# Editing a minibinder against a DinB-like protein

A glutamate on a target loop stood out at this site, held between arginines from the starting 84-residue minibinder. The target was a DinB-like domain-containing protein from Acidobacteriota, possibly just one domain of it. All structures and binding changes here were computed, and none was checked by measurement.

Target: MLNSQFHMPPVTPYTKHLGNREPIASMRETSERIRSLTSGWSPQQLERTYAPGKWTARQILTHLAETDMALGTRVRMALSNPGYVAQPFDQDAWIAKETRTSGVEAVAAYFSLRQMNLALFTSLSAADRQTPFTHPEYGAISVDWVIHQMAGHDRNHLAQLEIIANV

Starting binder: MTIEEAEKLVNGKMTRAELERYRRKYSRKQLVRMARRIRERYGADSPEYEKFLDGVFPDKAERDEVRRQLDEDEENNLPDGDGF

Computed backbone of the complex, before any changes:
């Protein structure tokens, strides 16, 4: 029986992408797959997209790095600042400024940030994972919720890169 | 826009002056992001989603465009980076 005093965490499309997978194991798996999948891609492959008008592989990889940077910081801020209110970011505005980052640089940054984030996340106690904070658009959320969203977000973008791999 | 502000609107507790202020305060992109959150929370066919769109997008052509965009994003099952 659910406790009616607690709000259920918000469900997003990334909740569905993750499914029943354990989020930290999923994050490790997807990051390793993304790095190996894109290894040796040419500049031409990196400029391909999974559908008309959508991001190129280079933009997807850059966004993955930026998301691990932003959400990794968010988790660290939540753990260290009671009452933390996250600042949402505009991923399109960020990507629009990233005219010089290569896909190779993006994958390297993504994987390095991911290793540092995984080291932190695997060390967290259950209490740490339940650390609450506020997102202006999602409302009351937790560190654990962010970890789950990162994991599902990875799987979404991996699917896009796999489409590009088969073009 | 915050979820608290959006909830005030969908529950009929926002004055017209507040609504006009929020429409000026937030960019179209920010309002569309909140429309997506409301759609996720209440459903694409919900009265809450309808009320939110009616409130923040007074022009019918624009409301229809936003609805089409968000339906296409769900249909594609692979939106480009939805912000956190």
């Amino acid at each position: 029986m659910l406790n009616s005093q607690f709000h259920m965490p918000p469900v997003t499309p990334y909740t569905k992408h993750l499914g029943n997978r354990e989020p930290i194991a999923s994050m490790r798996e997807t990051s390793e797959r993304i790095r190996s999948l894109t290894s040796g891609w040419s500049p031409q492959q990196l400029e391909r997209t999974y559908a008309p008008g959508k991001w190129t592989a280079r933009q997807i990889l850059t966004h993955l790095a930026e998301t691990d940077m932003a959400l990794g910081t968010r988790v660290r801020m939540a753990l260290s600042n009671p009452g933390y209110v996250a600042q949402p970011f505009d991923q399109d505005a960020w990507i629009a400024k990233e005219t010089r980052t290569s896909g190779v640089e993006a994958v390297a940054a993504y994987f390095s940030l991911r290793q540092m984030n995984l080291a932190l996340f695997t060390s967290l106690s259950a209490a740490d994972r339940q650390t609450p904070f506020t997102h202006p658009e999602y409302g009351a959320i937790s560190v654990d919720w962010v970890i789950h969203q990162m994991a599902g977000h990875d799987r979404n973008h991996l699917a896009q890169l796999e489409i590009i791999a088969n073009v | 826009m915050t979820i608290e502000e959006a909830e005030k609107l969908v529950n009929g507790k926002m004055t017209r002056a507040e609504l006009e202020r929020y429409r000026r305060k937030y960019s179209r992109k920010q309002l569309v992001r909140m429309a997506r959150r409301i759609r996720e929370r209440y459903g694409a066919d919900s009265p809450e989603y309808e009320k939110f769109l009616d409130g923040v997008f007074p022009d019918k052509a624009e409301r229809d465009e936003v609805r089409r965009q968000l339906d296409e994003d769900e249909e594609n099952n692979l939106p480009d980076g939805d912000g956190f």

That glutamate was target E137, paired with R33 and R37 on binder helix 3. The binder's C-terminal tail ran past target Y50, K54 and W55, ending with F84 against target Y14 and L71. Each design was built on and compared with the reference, meaning the best design so far.

## I3V, L78D, P79D and G81A

With I3V, L78D, P79D and G81A, predicted binding weakened. The new tail aspartates formed salt bridges, D78 with target K54 and D79 with target K16, and V3 kept the backbone hydrogen bond to target P136. But A81 lost the bond glycine had made to target Q91, the binder shifted, and its R37 lost the salt bridge to target E137. No single change could be blamed.

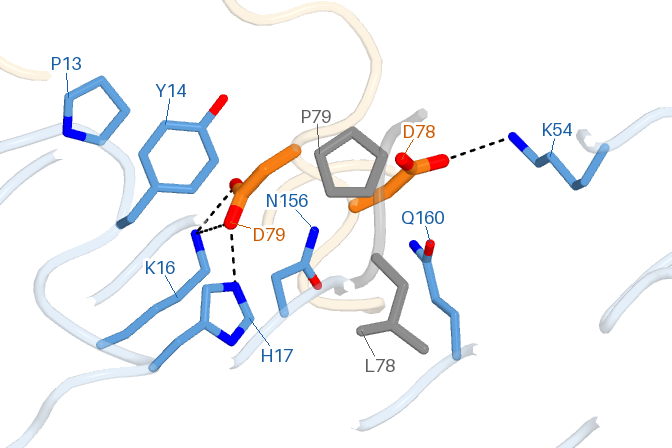
P79D and L78D near target K16, H17 and K54, with old side chains gray, new ones orange and target residues blue. Dashes in these pictures mark polar contacts in a single prediction; the discussion ignores those that don't recur across predictions.

## R33Y

Modeling suggested that R33Y greatly loosened binding relative to the reference. Arginine had paired with target E137 and hydrogen-bonded to the backbone of target F89. With tyrosine, the binder could not be placed reliably, probably because a neutral ring lacks arginine's charge and flexible reach.

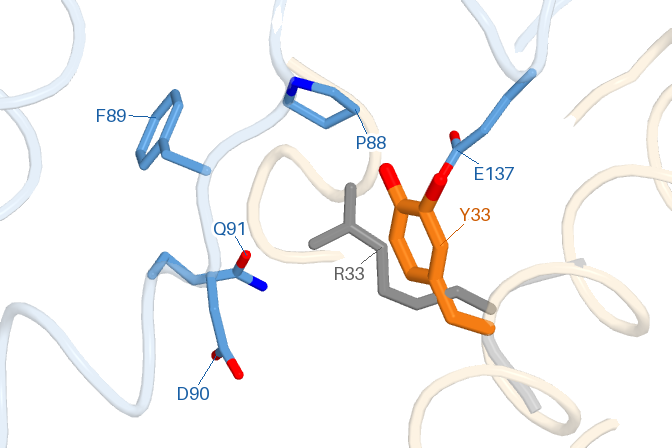
R33Y with target F89, Q91 and E137.

## M1F, I3H, K29L and L78N

Predicted binding after M1F, I3H, K29L and L78N was much weaker, and no dependable complex emerged. Binder M1 and L78 had only grazed the target, whereas I3 had bonded to target P136 and K29 to target D90 and D92. Leucine cannot form salt bridges, making K29L a suspect, though it was not tested alone.

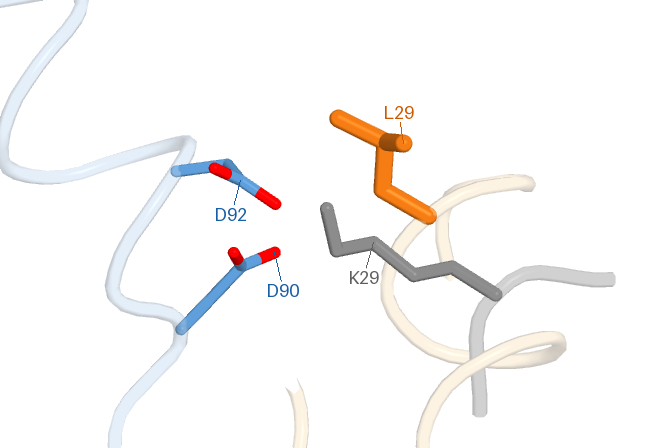
K29L beside target D90 and D92.

## R37M

Think of R37M as a large downgrade to predicted binding. Arginine had rested against target E137 and Y138, forming a salt bridge with the first and a hydrogen bond with the second. Methionine is also long and flexible, yet gave no trustworthy placement, suggesting that the charged tip mattered.

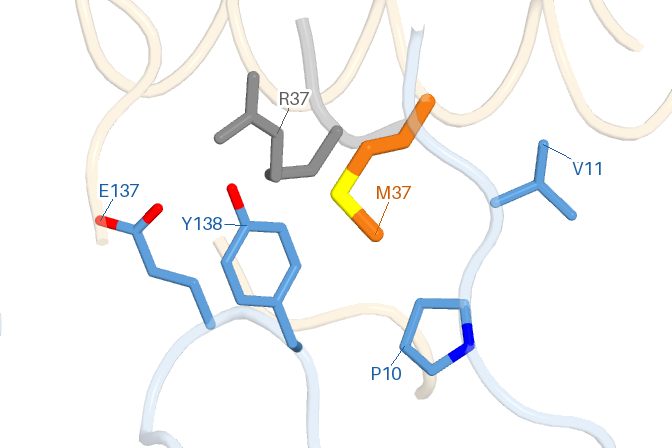
R37M near target E137 and Y138.

## K29S, L78D, G81L and G83D

Together, K29S, L78D, G81L and G83D in the binder weakened modeled binding. Binder D78 gained a salt bridge to target K54, and D83 one to target R74, although D83 also sat near the like charge of target E137. Serine gave up lysine's pairing with target D90 and D92, and both glycines' backbone bonds to target Q91 disappeared. The losses apparently outweighed the gains.

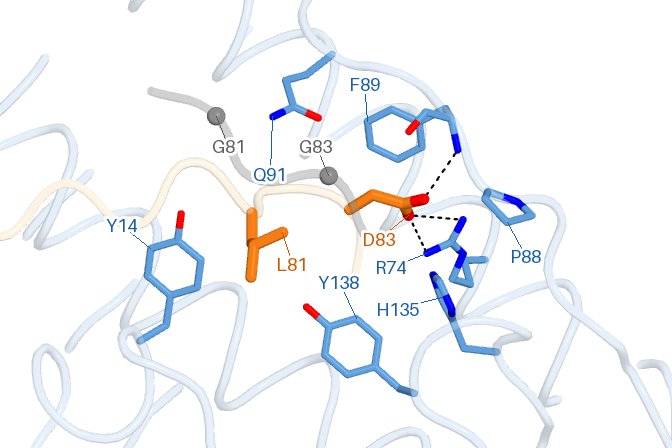
G83D and G81L among target R74, F89, Q91 and H135.

## E40D, N77H, L78T and P79Q

The changes were E40D, N77H, L78T and P79Q, and the predicted hold on the target was tighter. On helix 3, D40 settled against target P13, which glutamate had only brushed. In the tail, H77 hydrogen-bonded to target N156 and Q160, the T78 backbone to target Y50 and K54, and the Q79 backbone to target Y50 and Q160.

A lightly attached stretch thus gained a polar network. Replacing proline frees a backbone NH, which may have helped, but the credit belonged to the set. All four were carried into the new reference.

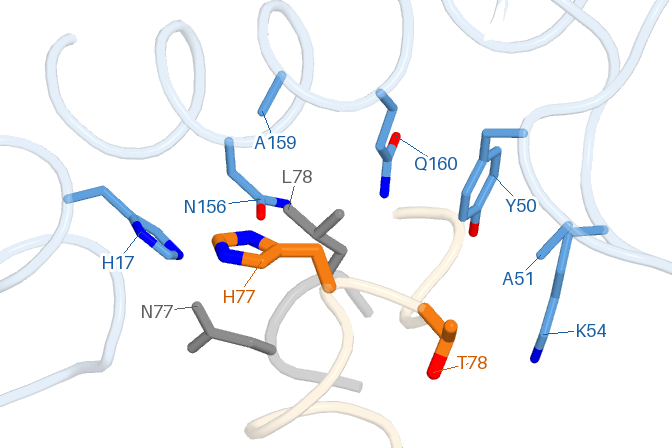
L78T and N77H near target Y50, K54, N156 and Q160.

## T2G

With T2G, computed binding fell sharply. Threonine had leaned on target P136, which glycine hardly reached, and binder H77 lost its hydrogen bond to target N156. Added flexibility at the N-terminus may have contributed, but these small contact losses did not fully explain the drop.

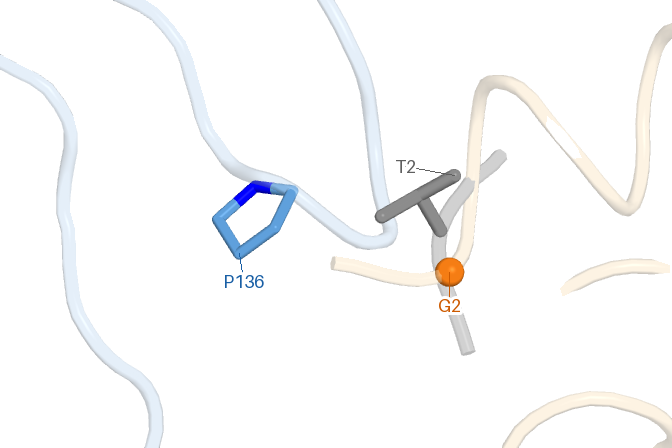
T2G next to target P136.

## D82P

The modeled complex indicated that D82P loosened binding considerably. Aspartate had hydrogen-bonded to target Y14 and, through its backbone, to target H63. Proline lay against target P13 and Y14 and made a backbone bond to Y14, but the H63 link vanished, as did binder T78's bond to target Y50. The rigid ring probably reshaped the tail.

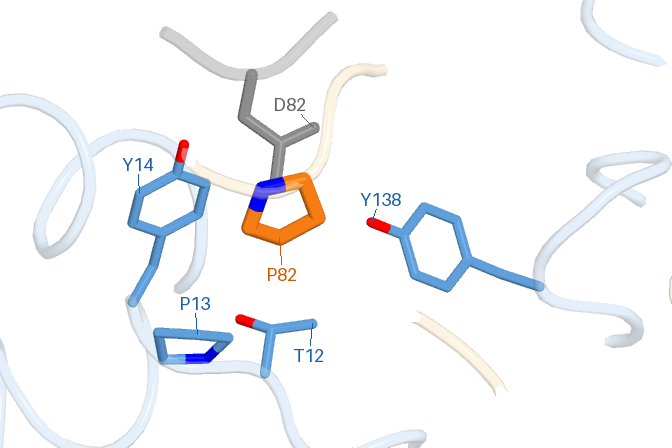
D82P near target P13 and Y14, with the old binder laid onto the new pose.

## E74F

Binding after E74F was predicted to be stronger. The glutamate, on binder helix 5, had made only glancing contact with target K16. Phenylalanine covered target V11, T12, P13 and K16, whose nonpolar portions plausibly suit an aromatic ring better than a carboxylate. Binder D40 also gained a backbone hydrogen bond with target V11, while binder T2 came off target P136. E74F joined the reference.

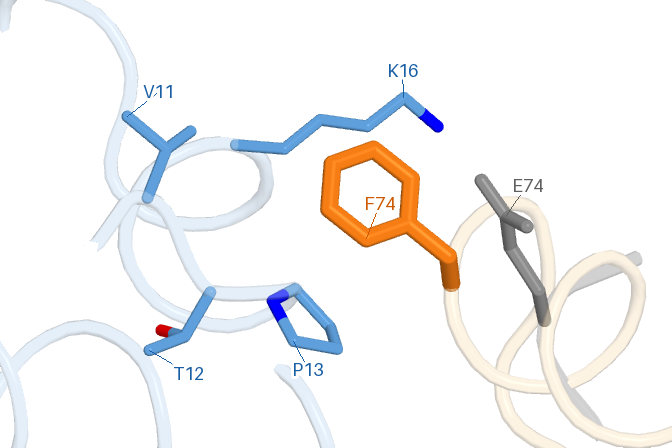
E74F with target V11, T12, P13 and K16.

## D80W

Consider D80W a major downgrade to expected binding. Aspartate had nestled against target K54 and W55, hydrogen-bonding to target Y50 and the W55 backbone. Tryptophan kept none of this and only skimmed target Y14 and Q91. The binder shifted, and its R33 lost hydrogen bonds to target F89 and Q91. The aspartate seemed to have anchored the tail.

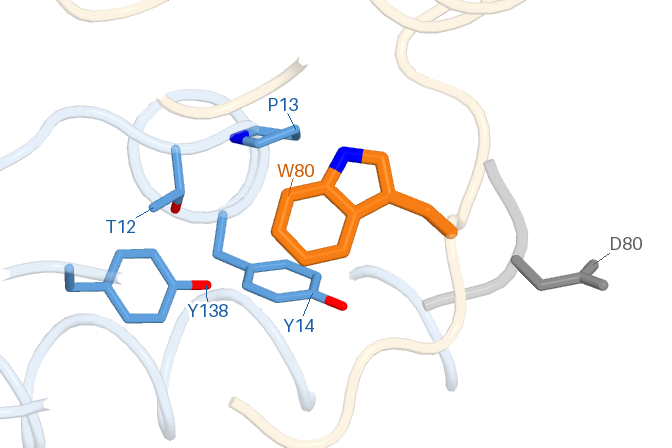
D80W near target Y14 and Y138, with the old binder laid onto the new pose.

## K29R, R37F, R41K and G83D

Combining K29R, R37F, R41K and G83D weakened predicted binding severely, leaving no credible placement. K29R and R41K preserved charge, though R41 had bonded to the backbone of target M8. R37F removed a partner of target E137, and G83D replaced a glycine whose backbone bonded to target F89 and Q91. The earlier R37M result made R37F a likely contributor, without proving it.

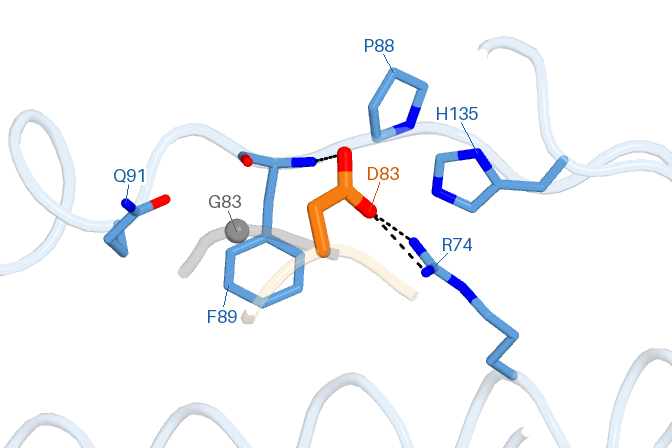
G83D near target R74, F89, Q91 and H135.

## Q79D

The change was Q79D, and the computed grip on the target was looser. Aspartate kept glutamine's backbone bond to target Q160 and added one to target Y50, so local contacts did not explain the result. Farther away, binder D40 lost its hydrogen bonds to target V11 and Y138, which may have been the real cost.

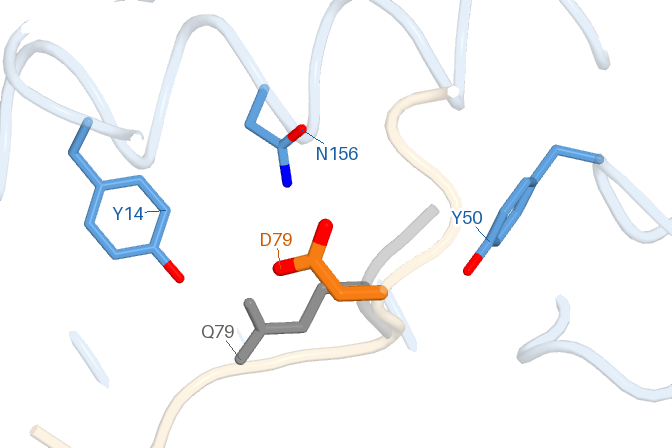
Q79D with target Y14, Y50 and N156.

## K29E

With K29E, modeled binding declined. Lysine had formed salt bridges with target D90 and D92, while glutamate made no lasting contact. An acid facing other acids was probably repelled, and new hydrogen bonds elsewhere, such as binder R41 to target A140, did not compensate.

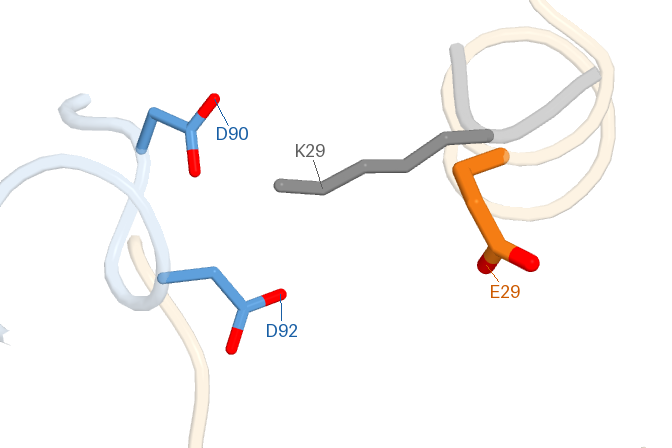
K29E beside target D90 and D92.

## D80S

The model suggested that D80S loosened binding substantially. Serine lost aspartate's contacts with target Y50, K54 and W55 and merely brushed target Q91. The binder moved, separating its K29 from target D90 and D92. Since small serine and bulky tryptophan both fared poorly, the missing carboxylate was a better explanation than size alone.

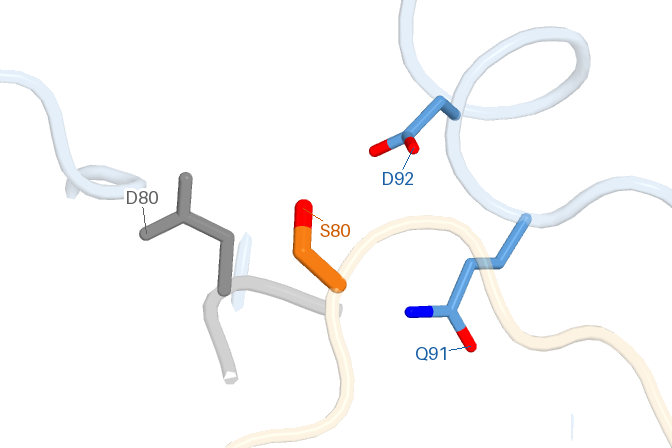
D80S near target Q91 and D92, with the old binder laid onto the new pose.

## N11Y, R37L, Q79H and G83H

Expected binding after N11Y, R37L, Q79H and G83H was far weaker. Binder Y11 stayed peripheral, like the asparagine before it. Binder L37 still touched target E137 and Y138, but without arginine's polar bonds. The new histidines lost backbone bonds, H79 to target Q160 and H83 to target F89 and Q91. Their separate effects could not be untangled.

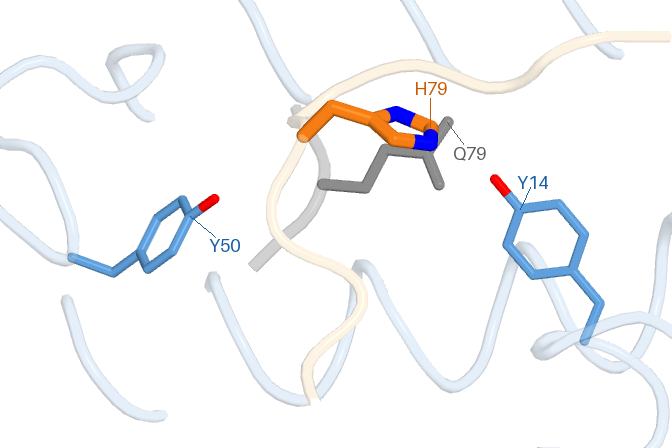
Q79H near target Y14 and Y50.

## What this target wants from a binder

The best design carried E40D, E74F, N77H, L78T and P79Q, and was predicted to bind better than the start, with a confidently modeled interface.

Final binder: MTIEEAEKLVNGKMTRAELERYRRKYSRKQLVRMARRIRDRYGADSPEYEKFLDGVFPDKAERDEVRRQLDEDFENHTQDGDGF

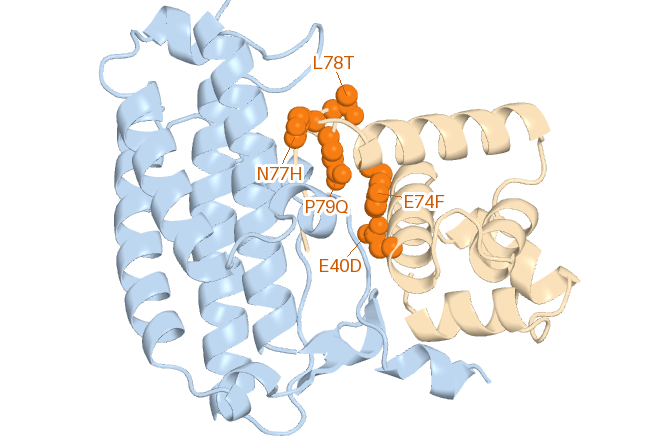
The final complex, with the target pale blue, the binder pale orange and side chains that differ from the start as orange spheres.

The predictions favored positive charge along binder helix 3: K29 facing target D90 and D92, and arginines at 33 and 37 around target E137. They also favored an aromatic ring at binder 74 over target V11, T12 and P13, and threonine over glycine at binder 2.

In the binder's tail, they favored D80 against target Y50, K54 and W55, and D82 beside target Y14. Binder H77, T78 and Q79 supplied mostly backbone hydrogen bonds and were favored as a set with D40. Binder F84 lay against target Y14 and L71 but was never varied, and the glycines at 81 and 83 were replaced only in combinations, all predicted to bind worse.

The models argued against neutral residues at binder 33 and 37, an acid at 29 or 79, proline at 82 and losing the carboxylate at 80. New salt bridges in the tail did not rescue designs that gave up those on helix 3.